# Redesigning a minibinder for a SAM-dependent carboxyl methyltransferase

The target is a SAM-dependent carboxyl methyltransferase from fabids.

Target sequence: MGKTSPHNVFEAYLEQFQSDFSLLLRSRADEIKLRGQMILTFIGRSIKDPTSRDCCLVWELLAKCLLDMAAEGLIEEADIDTFNLPYYTPFIEEVKTIVEKEGSFVIDRLETFEVNLDANDNEENKNYVFDKFTCGQNVSHCIRAISESLLANHFGEAIIDDLFERYAERIGEHLSMEKTKNFNIVISMARK

Starting binder: MPLFFLMVFVADDPDDADFLFDHIKKNYNKYLQAAVKSKGGEQEVKFSDDDDDRTFTFYALLFV

Predicted structure:
Amino acid sequence: MGKTSPHNVFEAYLEQFQSDFSLLLRSRADEIKLRGQMILTFIGRSIKDPTSRDCCLVWELLAKCLLDMAAEGLIEEADIDTFNLPYYTPFIEEVKTIVEKEGSFVIDRLETFEVNLDANDNEENKNYVFDKFTCGQNVSHCIRAISESLLANHFGEAIIDDLFERYAERIGEHLSMEKTKNFNIVISMARK
Amino acid sequence: MPLFFLMVFVADDPDDADFLFDHIKKNYNKYLQAAVKSKGGEQEVKFSDDDDDRTFTFYALLFV
């Protein structure tokens, strides 16, 4: 027992995101000249509900890899239960509200756009051919870059290569059945 | 402290803002891959067309 409900976890993450992003805005305001332009992109979520499948899939597949390794005796299941990956994907209105509340910048443009999770699957690559092994490795490399230090600190470095090898297989298999997209927020603002 | 992914682009010339905005969207995967490769380090980007050179800097915050 002692598990926090998903709603309470979301509220804590949103509050911390507001604090961190506001501090970033204040710091950038001290550095950027009057009328200077800043453009930010976030990996965000497409709907207000933070529990949507689209924002969770990448981490769900990672968790399945960890559970498999625990079942094989390579890590302790209790260590999975205590692992917290506090990754937050903001919603477009959250970004807008935080910028307006902080007050140092005027928003010029605020838009969303999607890209395929496999970065090579894009309109500019007319020769794209899906290969689940290559695709899985490419996505695994990106997710590893985001998460490796947290995972290594918690589970130790010895399991990290194996973990992301397993992850590349799972995400590649998923992408063979369904194209997954990253949802992105882009905002342009000017220093007041 | 929650982790979120953020790329920051600062334009040298404020008159370039709309161009840079659309450029970043069109070339998003290029900048994402560069951010992953550099582990979020600051980079200066130059590009030119027939009329002028344009520059901006960018960096990524993979963890905050």

All structures and outcomes here come from comparing computed models of the complex, not from measurements.

## Round 1

The binder receives L6I, A17V, Y59A and F63W. In its first strand, L6 touches target L24, L40 and F42, while first-helix A17 meets target Q37. In the third strand, Y59 hydrogen-bonds to target R28 and F63 has no steady partner.

The set is predicted to be harmless but no better, so the starting design remains the incumbent. I6 adds target F21, V17 keeps its contact, and neither A59 nor W63 engages, suggesting that the bond to R28 is dispensable.

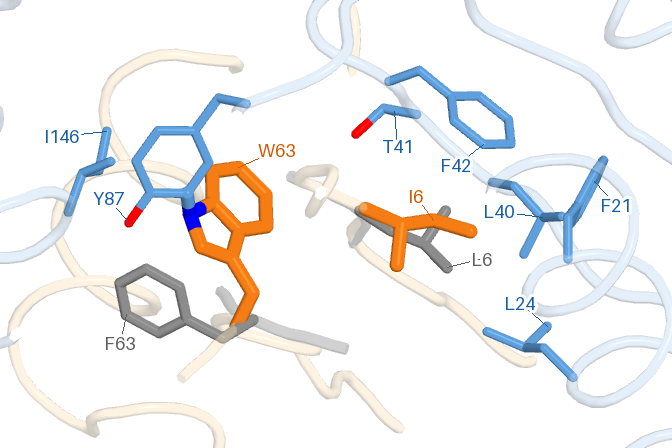
L6I and F63W near target F21, L24, L40 and F42, with old side chains gray, new ones orange and target residues blue. These views use one predicted model apiece and draw its polar contacts as dashes; the discussion ignores those that don't recur across predictions.

## Round 2

L6Y comes with three first-helix changes: L20A, D22V and K25R. Binder L20 rests on target I39, D22 pairs with target R109, and K25 pairs with target E111 while lying across F113 and V186.

This design ranks far lower. Y6 loses target L40, R25 loses target V186, and A20 and V22 hardly reach their partners. Thinner packing and a lost salt bridge could both contribute.

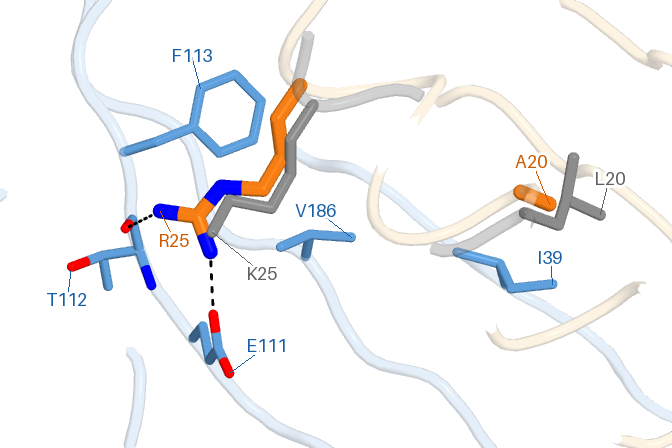
K25R and L20A beside target I39, E111, T112 and F113.

## Round 3

M1N, F4V and L6N alter the binder's N-terminal stretch. M1 grazes target Q16 and P86, F4 lies against target F17, D20 and F42, and L6 shares F42.

The calculation is indifferent, and the incumbent stays. N1 hydrogen-bonds to target Q16, V4 trades target D20 for Y88, and N6 retains only F42. Gains may offset losses.

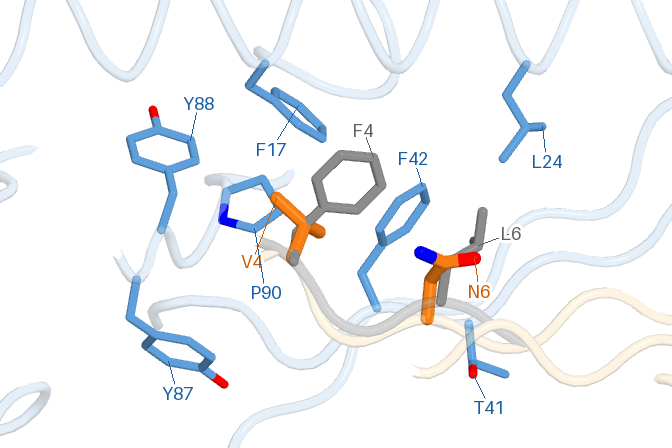
F4V and L6N with target F17, L24, F42 and Y88.

## Round 4

Next come D18A, I24V and F63I. In the binder's first helix, D18 forms a salt bridge with target R109 and I24 touches target I39; F63 lacks a steady contact.

The ranking hardly moves, so nothing is kept. A18 and V24 only brush the target, while I63 reaches target D20. The lost bridge may be expendable because binder D22 also pairs with R109.

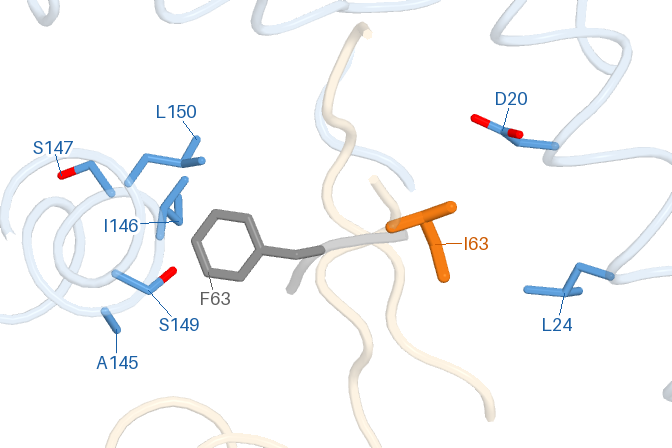
F63I with target D20, L24, I146 and L150.

## Round 5

The changes are F9V, P14S and F21E. Binder F9 meets target I39 through both backbone and side chain, and P14 skims target R35 and Q37. Binder F21, in the first helix, spreads over target I39, R109, E111 and V186 through S188.

The calculation strongly disfavors the combination. V9 keeps only its backbone bond. E21 gains a salt bridge to target R109 and a hydrogen bond to S188, but sits near the like-charged E111. Repulsion and the cost of partly burying a carboxylate may outweigh those gains.

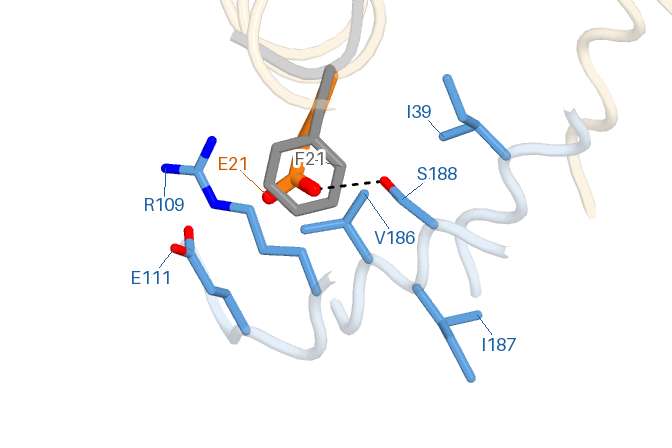
F21E among target R109, E111, V186 and S188.

## Round 6

This round combines F4L, I24T and L62E. Binder F4 contacts target F17, D20 and F42, I24 contacts target I39, and third-strand L62 just reaches target A145.

The result is computed to be unfavorable. L4 keeps both phenylalanines, T24 shifts to target F113 and V186, and E62 finds no partner. Binder L3 also loses its backbone bond to target Y88. Since valine was tolerated at position 4, losing that ring seems an insufficient explanation.

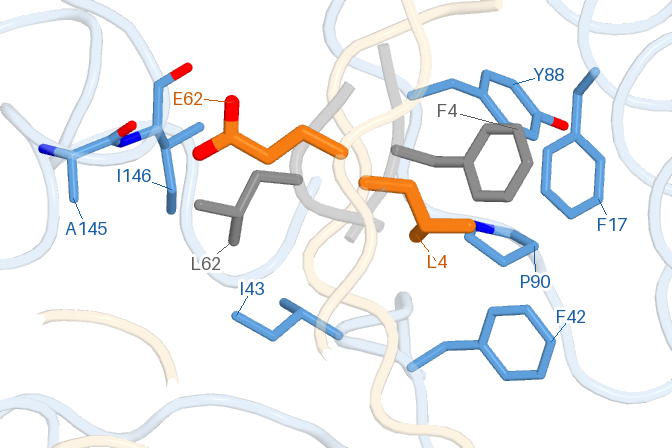
F4L and L62E with target F17, F42, A145 and I146.

## Round 7

K25R, K26Q and Y28K lie where the binder's helices meet. K25 pairs with target E111, and K26 grazes target E124. Y28 covers target F113, V115 and N184, hydrogen-bonding to the last.

Together they are predicted to be harmful. R25 and Q26 preserve the old contacts, but K28 loses N184. A charge may be unwelcome on the nonpolar F113 and V115, although K25R has now appeared in two losing designs.

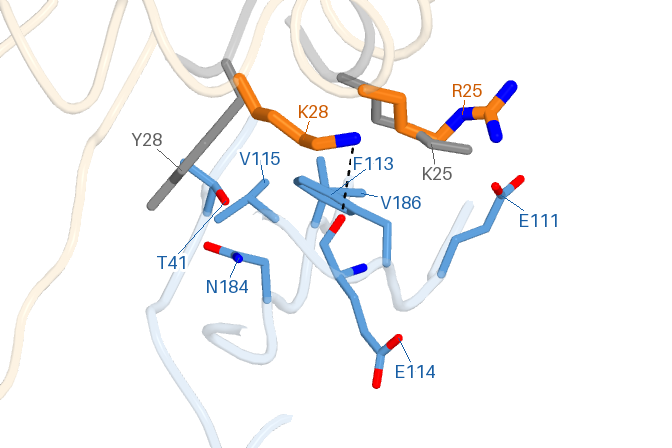
Y28K and K25R beside target E111, F113, V115 and N184.

## Round 8

The binder takes L6A, D18N and L20M. L6 spans target L24, L40 and F42, D18 pairs with target R109, and L20 leans on target I39.

The variant ranks level with the incumbent, which stays. A6 touches only F42, N18 gives up the salt bridge, and M20 holds I39. Position 6 apparently needs little bulk.

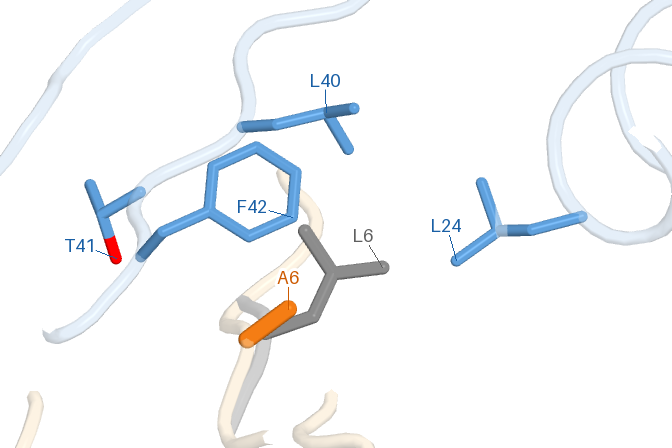
L6A facing target L24, L40, T41 and F42.

## Round 9

M7E, F9N and Y59F all fall in strands. Binder M7 and F9 make backbone hydrogen bonds with target T41 and I39, respectively, and Y59 bonds to target R28.

The predicted effect is neutral, and none is adopted. Yet the pose shifts: those backbone bonds vanish, as do those of binder L3, and F59 disengages. E7 now forms a salt bridge with target R28. A similar rank can hide a different arrangement, so this says little about tolerance in the original pose.

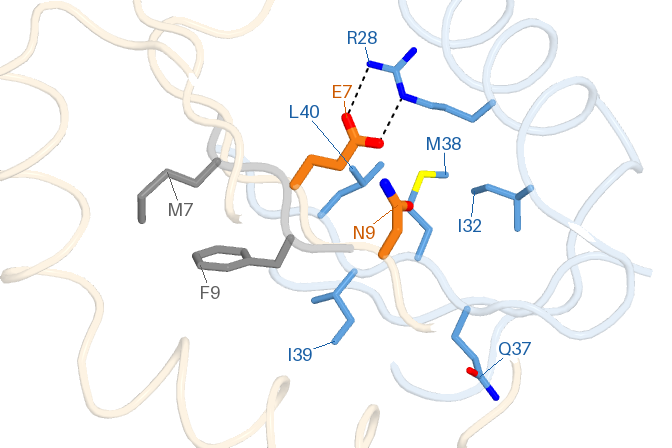
M7E and F9N near target R28, M38 and L40, with the old binder laid onto the new pose.

## Round 10

F5H, L6V and M7R change consecutive first-strand residues. F5 contacts target I43 through packing and a backbone bond, L6 touches target L24, L40 and F42, and M7 pairs with the backbone of target T41.

The design ranks lower. H5 reaches target Y87 but loses its backbone bond, V6 drops L24, and R7 adds a hydrogen bond to T41. The more polar side chains at 5 and 7 may be costly to bury in this pose, though neither is tested alone.

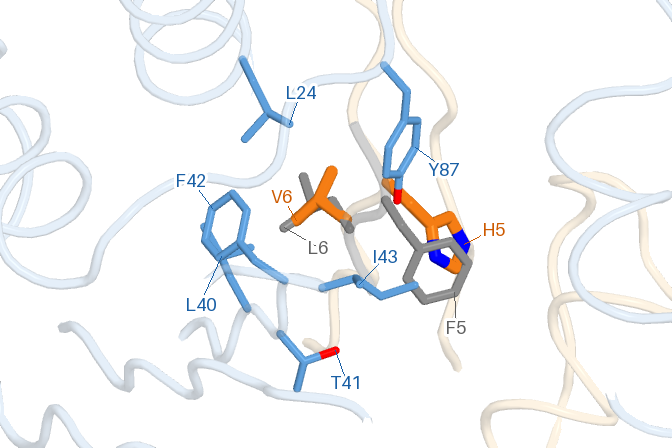
L6V and F5H with target L40, F42, I43 and Y87.

## Round 11

Now the changes are P2V, F4W and F5Y. Binder P2, in the opening loop, touches target Y13, Q16 and P86. F4 meets target F17, D20 and F42, and F5 meets target I43.

The calculation favors this design, which becomes the incumbent. V2 exchanges target P86 for Y88, W4 adds target F21, and Y5 stays against I43 without the backbone bond. The larger indole plausibly fills the aromatic pocket better, but the credit belongs to the set.

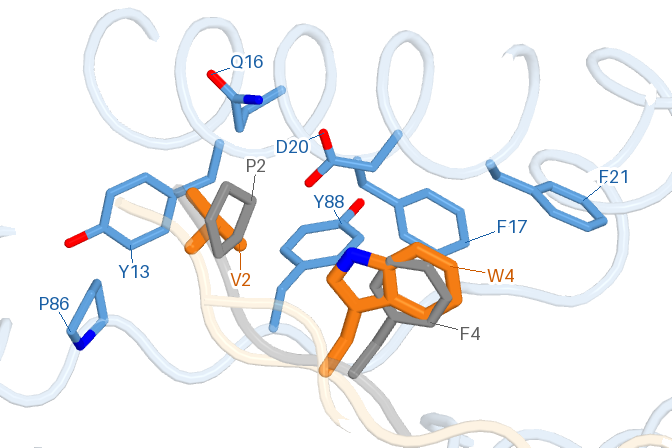
F4W and P2V among target Y13, F17, D20, F21 and Y88.

## Round 12

L6V returns with M7L, H23Q and Y28V. Binder L6 still touches target L24, L40 and F42, M7 bonds to target T41, and H23 has no steady partner. Y28 contacts target T41, F113, V115 and N184.

The set is predicted to be helpful and is carried forward. L7 adds packing against T41, V28 keeps all but N184, V6 releases L24, and Q23 grazes target E124. Binder W4 gains a hydrogen bond to target D20. Compared with rounds 7 and 10, this suggests that nonpolar side chains suit positions 7 and 28, and that the N184 bond is unnecessary.

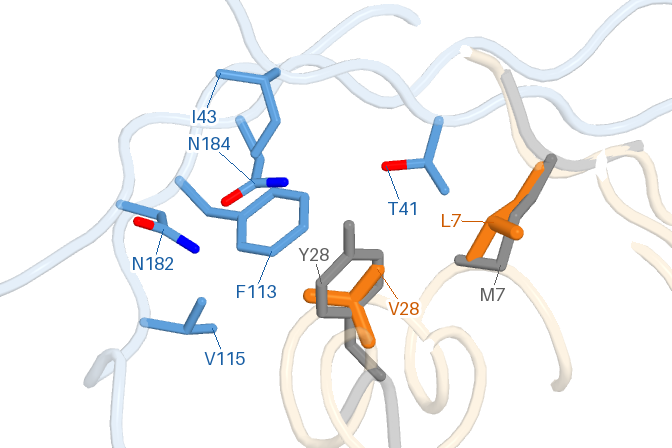
Y28V and M7L beside target T41, F113, V115 and N184.

## Round 13

L3R, V6Y and L62R are tried together. Binder L3 nestles among target L85, Y87, I146 and L150, with backbone bonds to P86 and Y88. V6 touches target L40 and F42, and L62 now touches I146.

The variant falls far below the incumbent. R3 retains only a contact with P86, R62 leaves I146, and Y6 again misses L40. Arginine probably fits this hydrophobic patch poorly, and tyrosine at 6, common to two large drops, is also suspect.

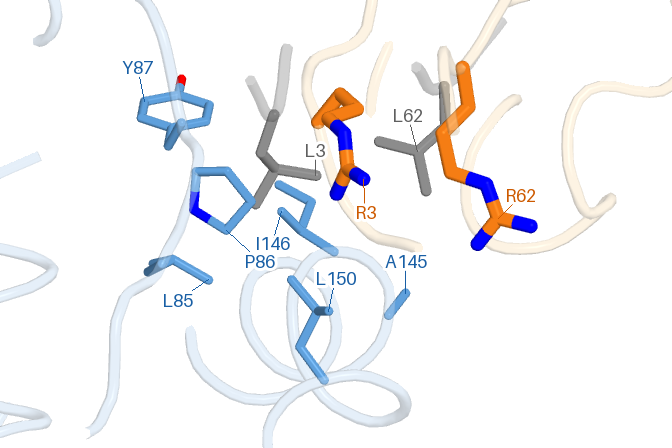
L3R and L62R near target L85, P86, Y87, I146 and L150.

## Round 14

The first strand receives W4H, F9A and A11M. Binder W4 sits among target F17, F21 and F42 and bonds to D20. F9 lies on target I39, and A11 makes a backbone bond with target Q37.

These changes are computed to be strongly unfavorable. H4 keeps F42 but turns toward target Y88 and P90, while A9 retains only its backbone bond. New packing from M11 against Q37 and I39 apparently cannot repay those losses.

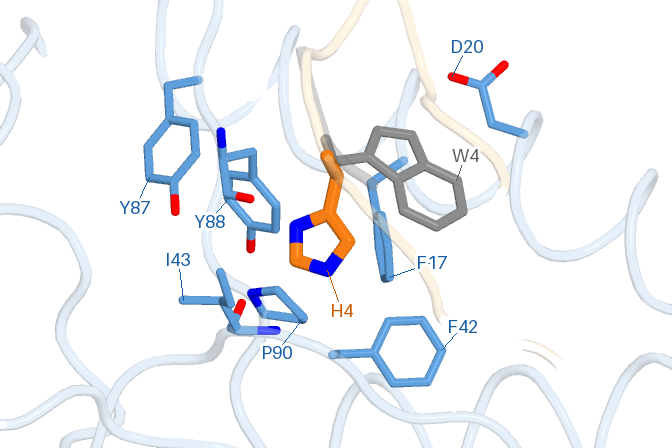
W4H with target F17, D20, F42, Y88 and P90.

## Round 15

L3M, Q33T and V64W are spread along the binder. L3 touches target L85, Y87, I146 and L150, second-helix Q33 touches target N138 and C142, and terminal V64 also meets L150.

The calculation disfavors them. M3 keeps its backbone bonds but loses I146 and L150, T33 leaves both partners, and W64 stays on L150. Branched leucine may fill its site better than methionine, though the second helix also loses contacts.

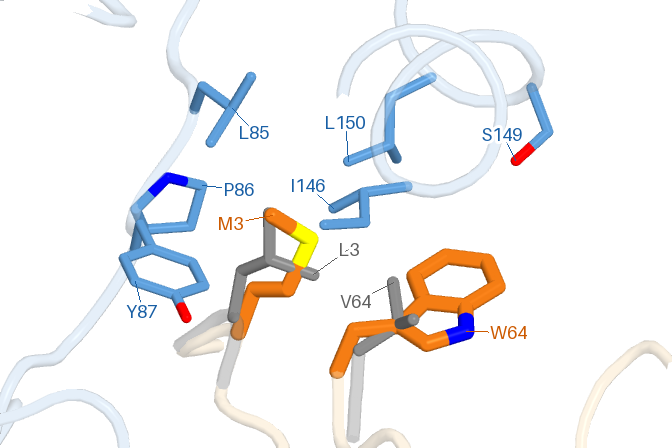
L3M and V64W beside target L85, Y87, I146 and L150.

## Round 16

The changes are P14K, F21V and V64N. Binder P14 grazes target Q37, binder F21 covers target R109, E111 and V186 through S188, and V64 touches target L150.

This design ranks higher and takes over as incumbent. K14 reaches target D108, V21 keeps R109 and V186, and N64 hydrogen-bonds to target S149. The new polar partners may help. Position 21 evidently can do without a ring, so any harm from glutamate there more likely reflects charge.

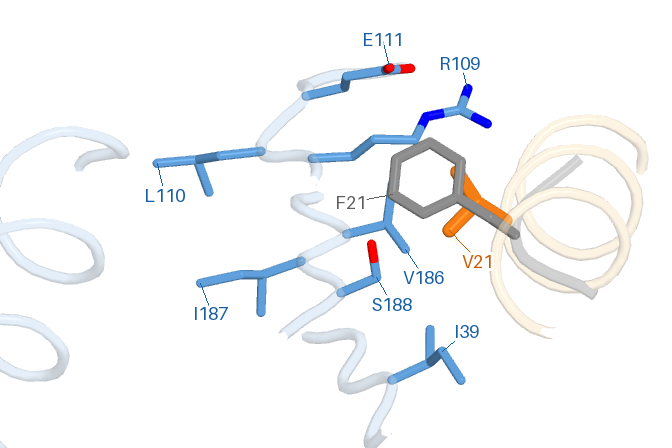
F21V among target R109, E111, V186 and S188.

## Round 17

V10L, Q33I and L62V follow. First-strand V10 skims target I32 and Q37, Q33 touches target N138, and L62 touches target I146.

They are predicted to be harmless, without displacing the incumbent. I33 and V62 keep their partners, and L10 settles against target I32 and M38. The contacts do not explain why this extra packing brings no gain.

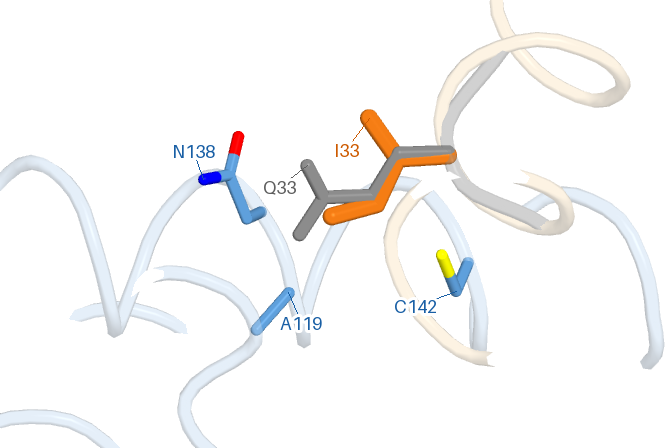
Q33I with target A119, N138 and C142.

## Round 18

The binder takes M1G, V8I and V36A. M1 rests on target L150, V8 on target M38 and L40, and second-helix V36 on target H141, C142 and A145.

The ranking is essentially unchanged, and the incumbent stands. G1 loses L150, I8 keeps both partners, and A36 loses A145. The lost contacts seem to be peripheral.

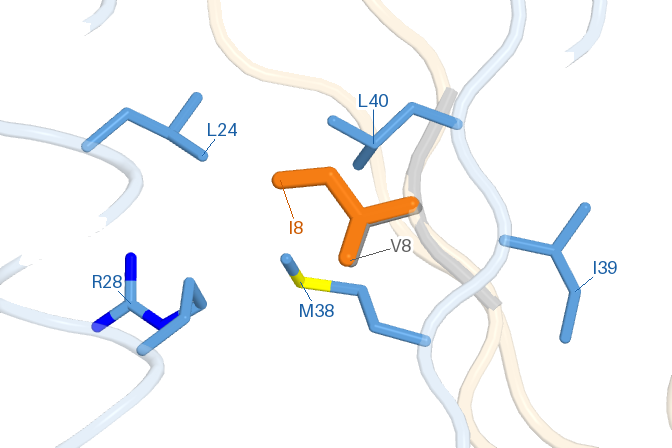
V8I beside target M38, I39 and L40.

## What the target wants from a binder

The best design comes from round 16 and is computed to rank far above the start. It carries P2V, F4W, F5Y, L6V, M7L, P14K, F21V, H23Q, Y28V and V64N.

Final binder: MVLWYVLVFVADDKDDADFLVDQIKKNVNKYLQAAVKSKGGEQEVKFSDDDDDRTFTFYALLFN

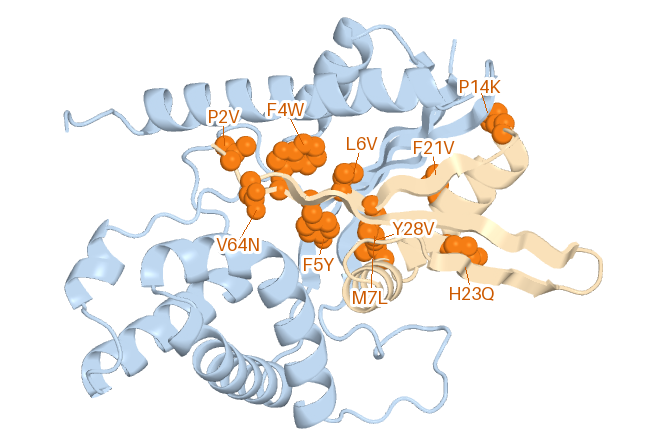
The final complex, with the target pale blue, the binder pale orange and side chains that differ from the start as orange spheres.

The predictions favor a first strand that pairs its backbone with target Q37, I39, T41, P86 and Y88 and carries mostly hydrophobic side chains. They favor leucine at binder position 3, against target L85, Y87, I146 and L150, and tryptophan at 4, among target F17, F21 and F42. Binder V2, Y5 and L7 accompany gains, and position 6 accepts small residues. F9 seems worth keeping against target I39 in this pose.

Along the binder's helices, the favored designs place nonpolar residues at 20, 21 and 28, facing target I39, V186 and the F113/V115 patch, respectively. They also retain salt bridges from binder D22 to target R109 and from binder K25 to target E111. Binder position 62 suits leucine or valine, while 64 can be polar.

The predictions disfavor designs with the charged residues tried at binder positions 3, 21, 28 and 62, histidine at 4 or 5, tyrosine at 6, or arginine at 7 or 25. Because every change comes in a group, each of these preferences remains an inference.